Researcher: What is the target, and where does the binder sit?

Modeller: It is an FMN-binding protein from Gammaproteobacteria, possibly one domain of it. The site is a largely hydrophobic face of strands, bordered by loops and helical residues. Nothing here comes from an assay: the structures and all effects on binding are predicted.

Researcher: The target sequence is: MELAFGKEAEVALLPLFLTEAQRKAAERLARVKIDSSLFTFYVGKKDGKVMGYAAIETHTVRTKPETLLIVLKPGGKLRRIEVLAFHEPPEYQPPARWFVQLFDKPIEDLRLGGGVEGITGATLSARAALDSVRKVLAIYQVAVAGQDKK

The starting minibinder, 84 residues long, is: SVKENEEFIAKEEKIADVIAKEVKKSENEKMYSIILMHLRSTILDFKNYVKQFGLSNPKQIKEFKKKIRKQRGMILFYLEEHAQ

Predicted structure:
């Protein structure tokens, strides 16, 4: 998890067991189906303070899997995305500059044509990545952000 | 039974140890180590869940096993696609 939080951060597991109400609320917010009550955030801490959250999400691009590391700021806004594994040739993967569009956007803007420009040759990968990011942000908002009460 | 779930956990831990050796050989060792860490974390969470709650929630136990099997299958798929 040095990739997400650096060398100096402590990393803790935050296993979530979503209630049906939480799961359904997250589905509505993300506009993505969420089939499981189980979800884990990795929490980065420095000097006892939360410095961020990370999630690991796998989705399908065409017929093959892609796995992302999705890193959030303490307030739940997207900080970083890394592709951990991708089956297709690299040219079918969105370039780093495309992922920059996703940072500091509200969940409702994280969709192609609605706040994020598409990219020729990688539309399926881009759409799948957006779905995963919205899912992670929605689960954070529903199950983690309530702890902050801000 | 509790024993059957403990045997499942021990088996998956052993498989994860074998996978770790293959990850170290991979050209993608850095990234696949994170995926492996995620698998190990899920196994640990399940182990702790069984320790604390036993078999009181069969649906949750089923969800843990499904998650572990899926994560194991995923890292094995990536290793086979790029295996040397």
């Amino acid at each position: 998890m040095e990739l997400a939080f650096g060398k100096e951060a402590e990393v803790a597991l935050l296993p979530l067991f979503l209630t049906e109400a939480q799961r359904k609320a997250a589905e509505r917010l993300a506009r993505v189906k969420i089939d499981s009550s189980l979800f884990t955030f990795y929490v980065g801490k420095k000097d006892g303070k939360v410095m961020g959250y990370a999630a690991i999400e796998t989705h399908t691009v065409r017929t093959k899997p892609e796995t992302l590391l999705i890193v959030l700021k303490p307030g739940g806004k997207l900080r970083r995305i890394e592709v951990l594994a991708f089956h297709e040739p690299p040219e079918y993967q969105p370039p780093a500059r495309w992922f920059v569009q996703l940072f500091d956007k509200p969940i409702e803007d994280l969709r192609l044509g609605g706040g994020v420009e598409g990219i020729t040759g990688a539309t399926l990968s881009a759409r799948a990545a957006l779905d995963s990011v919205r899912k992670v942000l929605a689960i954070y908002q529903v199950a983690v952000a309530g702890q902050d009460k801000k | 039974s509790v024993k059957e779930n403990e045997e499942f956990i021990a088996k998956e831990e052993k498989i994860a140890d074998v996978i770790a050796k293959e990850v170290k050989k991979s050209e993608n060792e850095k990234m696949y180590s994170i995926i492996l860490m995620h698998l190990r974390s899920t196994i640990l969470d399940f182990k702790n869940y069984v320790k604390q709650f036993g078999l009181s929630n069969p649906k949750q136990i089923k969800e843990f096993k499904k998650k572990i099997r899926k994560q194991r299958g995923m890292i094995l798929f990536y290793l086979e696609e790029h295996a040397q």

How do they meet?

Modeller: Through the binder's second and third helices. Each candidate makes changes to the best binder so far, the template, and is compared with it.

Researcher: Briefly, what does Y78M do to binding?

Modeller: It is predicted to impair it. On helix 3, the tyrosine rests against target P65, T67 and A85 and hydrogen-bonds to T67 and the E66 backbone. Methionine reaches only target A85 and H87, so the missing ring and hydroxyl probably explain the loss.

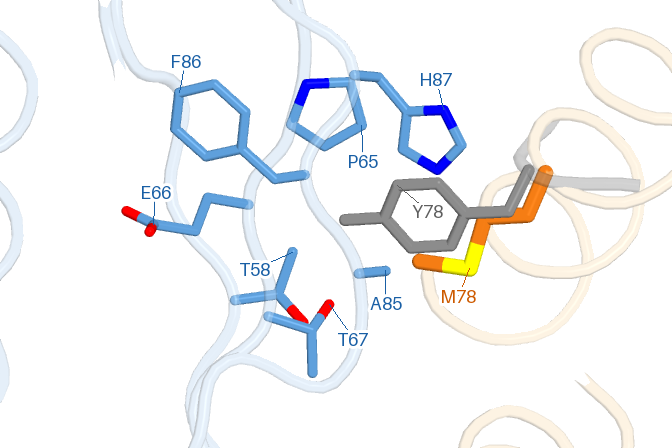
Y78M near target P65, E66, T67 and A85, with the old side chain gray, the new one orange and target residues blue. Dashes in these pictures mark polar contacts in a single prediction; the description keeps to bonds found in a majority of the models.

Researcher: True or false: I35V+E63A would boost affinity.

Modeller: False; predicted affinity goes down. On helix 2, the shorter valine keeps target L84 but loses T67. On helix 3, alanine still meets target L38, though binder K67 no longer does. Thinner packing may be responsible, but neither change is isolated.

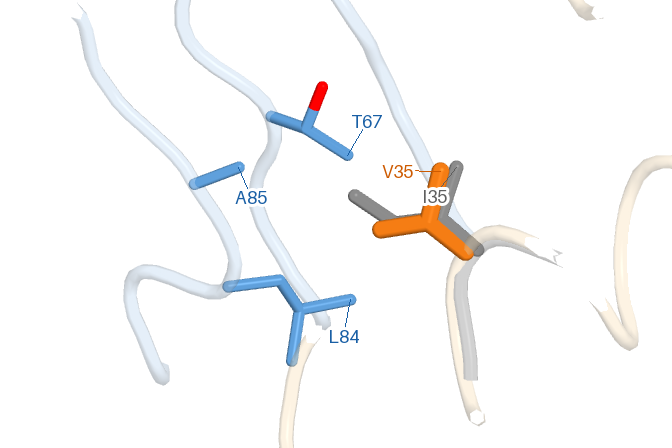
I35V beside target T67, L84 and A85.

Researcher: Gain, loss or no change from S41M?

Modeller: A predicted loss. Both side chains lie against target L13 and Y42, so the contacts don't explain it. This spot on helix 2 may have little room.

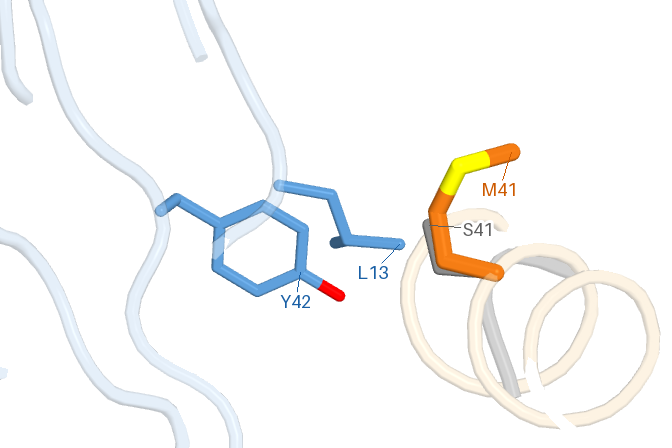
S41M beside target L13 and Y42.

Researcher: Does Q60R leave the target more firmly bound?

Modeller: No, about as firmly, as modelled. Arginine on helix 3 keeps glutamine's contacts with target F17 and L38 but drops its hydrogen bond to S37. Binder E63 bonds to that serine instead, perhaps compensating.

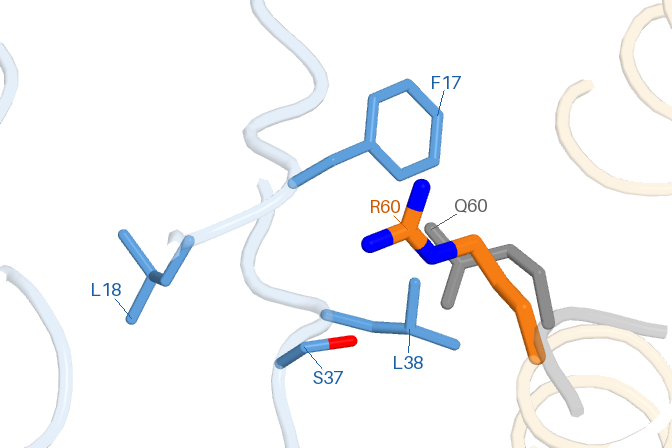
Q60R among target F17, S37 and L38.

Researcher: Does K67V+F77R bind more tightly than the template?

Modeller: No, computed binding is about as tight. Both sit on helix 3. Valine meets target L38 as lysine does. Arginine keeps target P65 and trades phenylalanine's contact with H87 for a hydrogen bond to the T63 backbone, possibly an even exchange.

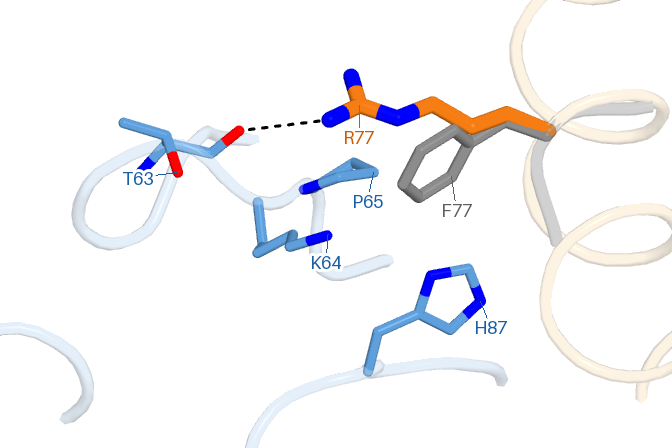
F77R near target T63, P65 and H87.

Researcher: Predict the effect of H82D on complex formation.

Modeller: It is predicted to be favoured, and this candidate becomes the template. Near the end of helix 3, histidine has no steady partner, and aspartate only grazes target H87. The benefit may be indirect: binder Y32 gains a hydrogen bond to target H87, binder Y78 leans on that histidine, and binder E81 swaps its hydrogen bond there for a salt bridge with target K64.

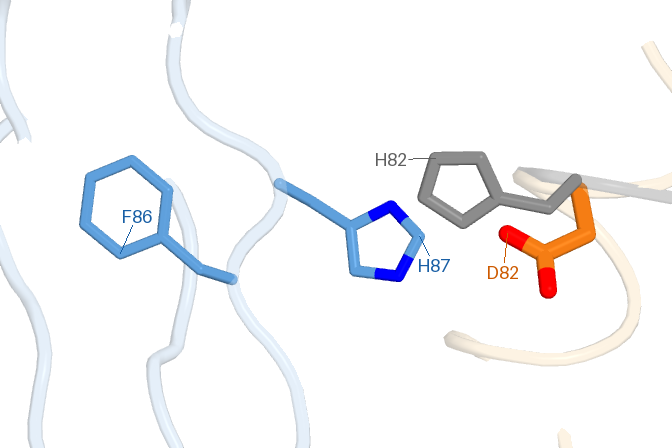
H82D near target F86 and H87.

Researcher: Briefly: M31S and binding?

Modeller: Essentially no predicted effect. Methionine on helix 2 touches target L3 and L84, while serine keeps only L84, suggesting that this position's reach to L3 is dispensable.

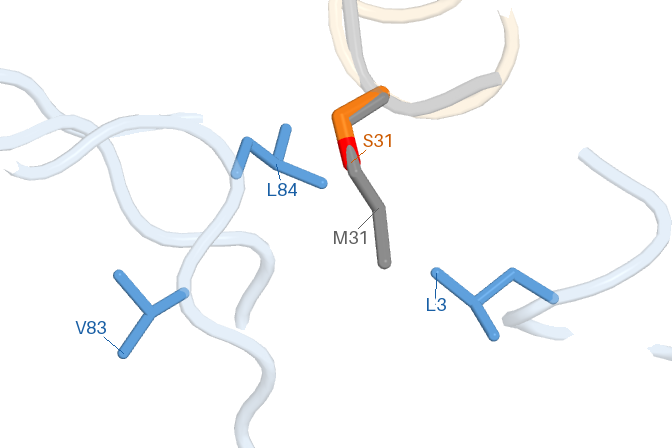
M31S beside target L3, V83 and L84.

Researcher: True or false: K30F+F77I would raise affinity.

Modeller: False; predicted affinity falls sharply. Phenylalanine at 30 reaches target L3, where lysine has no stable contact. Isoleucine at 77 gives up the ring's packing against target P65 and only brushes H87. Losing that proline contact, which the tolerated arginine retains, could be costly, but K30F may contribute too.

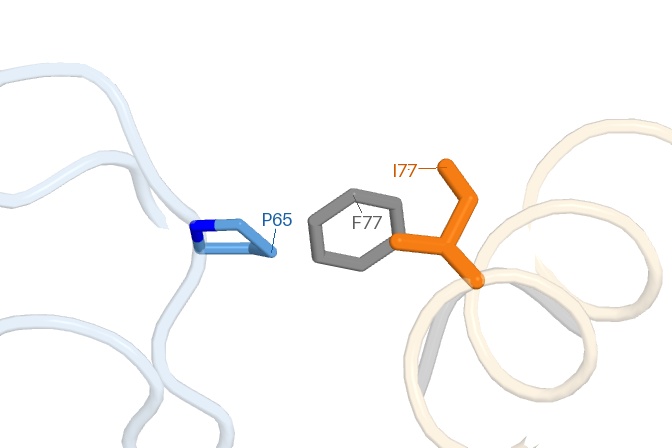
F77I beside target P65.

Researcher: Gain, loss or no change from M31L+Y32W?

Modeller: A large predicted loss. Leucine loses target L3 and scarcely reaches L84. Tryptophan stays on target A85 but lacks tyrosine's hydrogen bond to H87, and binder E81 loses its salt bridge. Since serine is tolerated at 31, the bulky tryptophan is the likelier cause, though it is never tried alone.

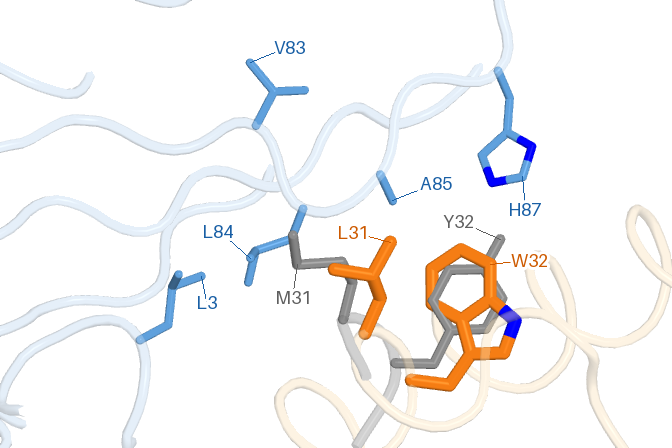
M31L+Y32W near target L3, L84, A85 and H87.

Researcher: I'm curious whether S41N+E81H holds the target more firmly.

Modeller: No, less firmly, by prediction. Asparagine keeps target L13 and hydrogen-bonds to Y42, where serine simply packs. Histidine at 81 loses glutamate's salt bridge to target K64 and most of its contact with H87. The lost charge, crowding at 41, or both could explain it.

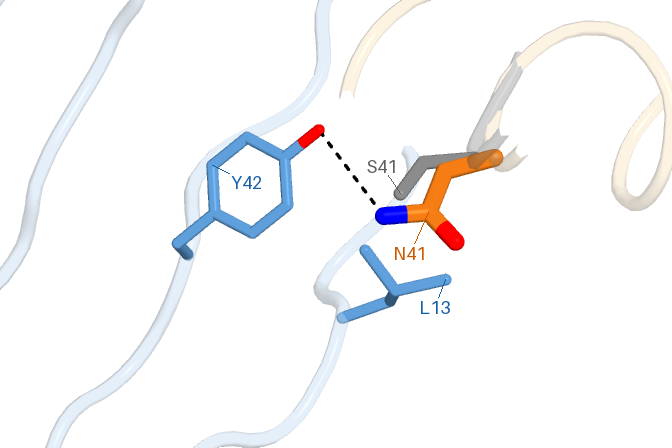
S41N beside target L13 and Y42.

Researcher: Does D45I+Q60I bind more tightly than the template?

Modeller: Yes, it is predicted to, and both changes carry forward. On helix 2, aspartate 45 touches target P15 and hydrogen-bonds to T40; isoleucine covers both plus L13, plausibly a better match for this mostly nonpolar patch. Isoleucine at 60 keeps target L38 but loses F17 and S37, while binder E63 picks up hydrogen bonds to that serine. The credit cannot be divided.

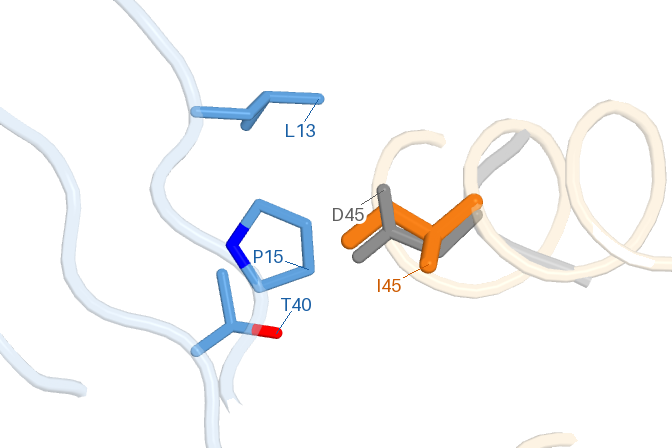
D45I among target L13, P15 and T40.

Researcher: Predict what K67T does to complex formation.

Modeller: It is predicted to leave it about the same. The template's lysine lies along target L38 and hydrogen-bonds to its backbone, whereas threonine hardly reaches it. Those contacts seem to add little.

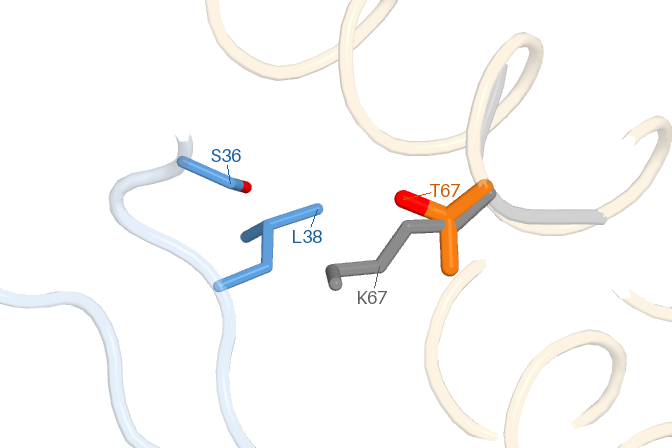
K67T near target S36 and L38.

Researcher: Briefly: I34A+S41V and binding?

Modeller: The pair is expected to impair it. Isoleucine 34 on helix 2 spans target L3, I56 and L84, and alanine keeps only L84. Valine retains serine's partners, but binder I45 loses target L13. Both reduced hydrophobic cover and crowding at 41 are plausible causes.

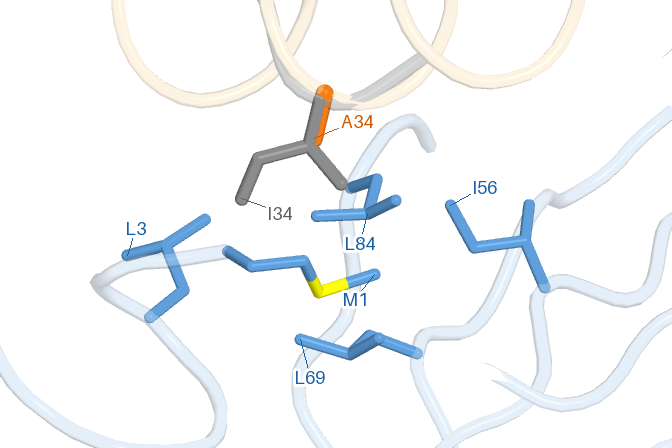
I34A among target L3, I56 and L84.

Researcher: True or false: H38D would boost affinity.

Modeller: False; computed affinity stays roughly level. Like histidine at this helix 2 position, aspartate hydrogen-bonds to target Y42 and lies against Y42 and I56, so it apparently fills the same role. Binder S41 also gains a hydrogen bond to that tyrosine.

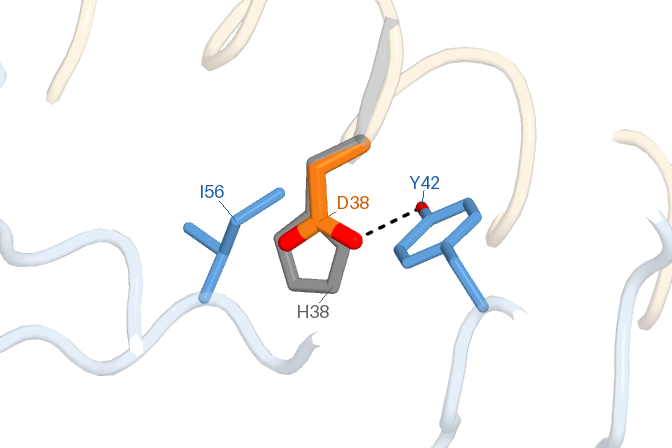
H38D beside target Y42 and I56.

Researcher: Gain, loss or no change from I34M+I45L?

Modeller: No appreciable change is predicted. Methionine keeps target L84 and exchanges L3 and I56 for M1 and L69. Leucine covers target L13, P15 and T40 as isoleucine does. Hydrophobic character seems to matter more here than exact shape.

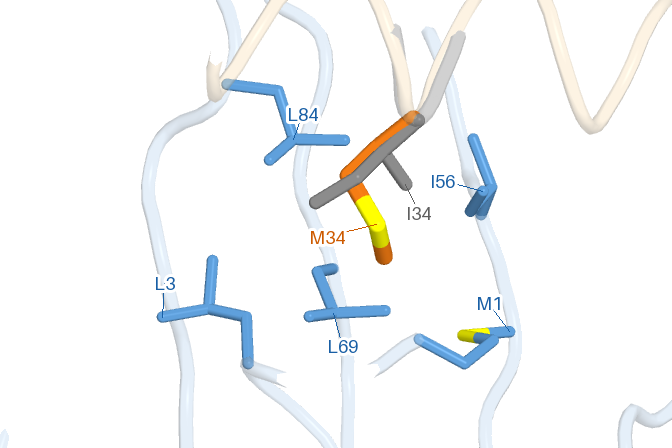
I34M among target M1, L3, I56, L69 and L84.

Researcher: Would M31K+M74D leave the target more firmly bound?

Modeller: Yes, more firmly as modelled, making this the template. Lysine loses target L3 but keeps L84 and adds a hydrogen bond to the V83 backbone. On helix 3, aspartate only skims target T58 and P65, where methionine packs. Meanwhile binder Y78 gains a hydrogen bond to the target's P65 backbone, and binder I34 reaches target M1. The new backbone bonds may help, but neither change is tried alone.

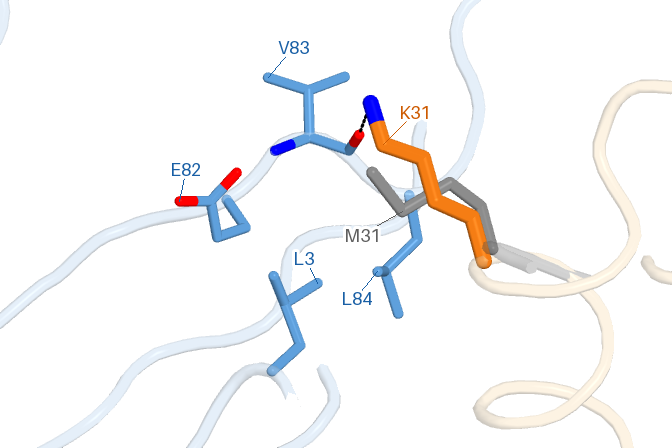
M31K near target L3, V83 and L84.

Researcher: Does I34V+I45L bind more tightly than that template?

Modeller: No, predicted binding is about as tight. Valine keeps target I56 and L84 but loses M1 and L3. Leucine keeps target L13 and P15 but loses T40, while binder I60 gains target F17. The remaining hydrophobic packing appears sufficient.

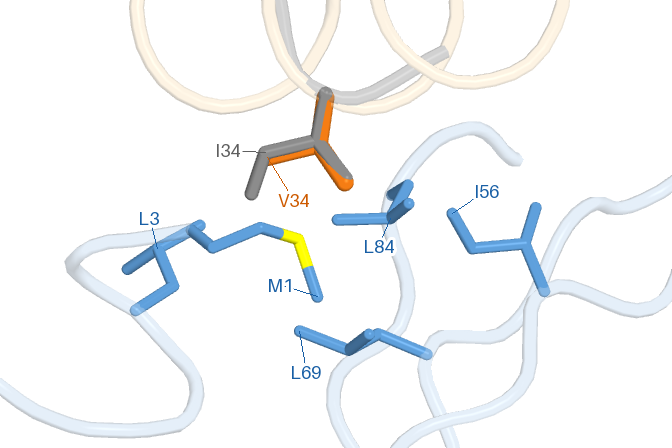
I34V among target M1, L3, I56 and L84.

Researcher: Which design is best overall?

Modeller: The one carrying M31K+D45I+Q60I+M74D+H82D, predicted to bind far better than the start, with a confidently modelled interface. Its sequence is: SVKENEEFIAKEEKIADVIAKEVKKSENEKKYSIILMHLRSTILIFKNYVKQFGLSNPKIIKEFKKKIRKQRGDILFYLEEDAQ

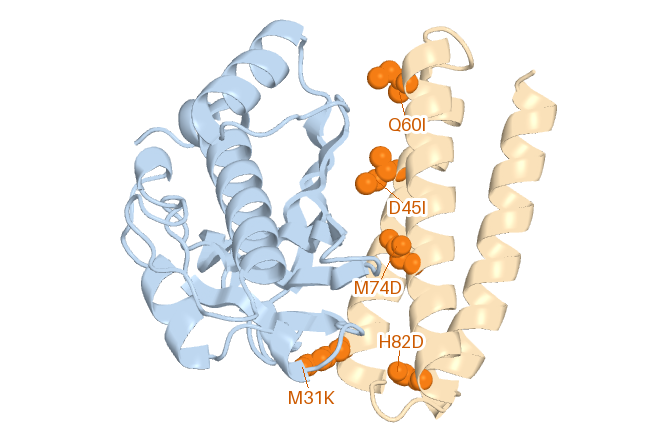
The final complex, with the target pale blue, the binder pale orange and side chains that differ from the start as orange spheres.

Researcher: What does this target want from a binder?

Modeller: The predictions favour hydrophobic side chains against its strands: isoleucine or leucine at binder position 45, isoleucine, methionine or valine at 34, and probably isoleucine at 35. Position 41 does best as a small serine, and 38 accepts histidine or aspartate as a hydrogen-bond partner for target Y42. Binder M37, Y49 and F64 also line the interface but are never varied.

Around target K64, P65 and H87, they favour tyrosine at binder position 78 and aspartate at 82. Paired changes also suggest keeping tyrosine at 32, glutamate at 81 and a side chain at 77 that reaches target P65. Binder K31 with D74, and I45 with I60, are supported as pairs, while position 67 is tolerant.

The predictions disfavour methionine at 78 and extra bulk at 41. Less certainly, they argue against alanine at 34, tryptophan at 32 and the K30F+F77I pair.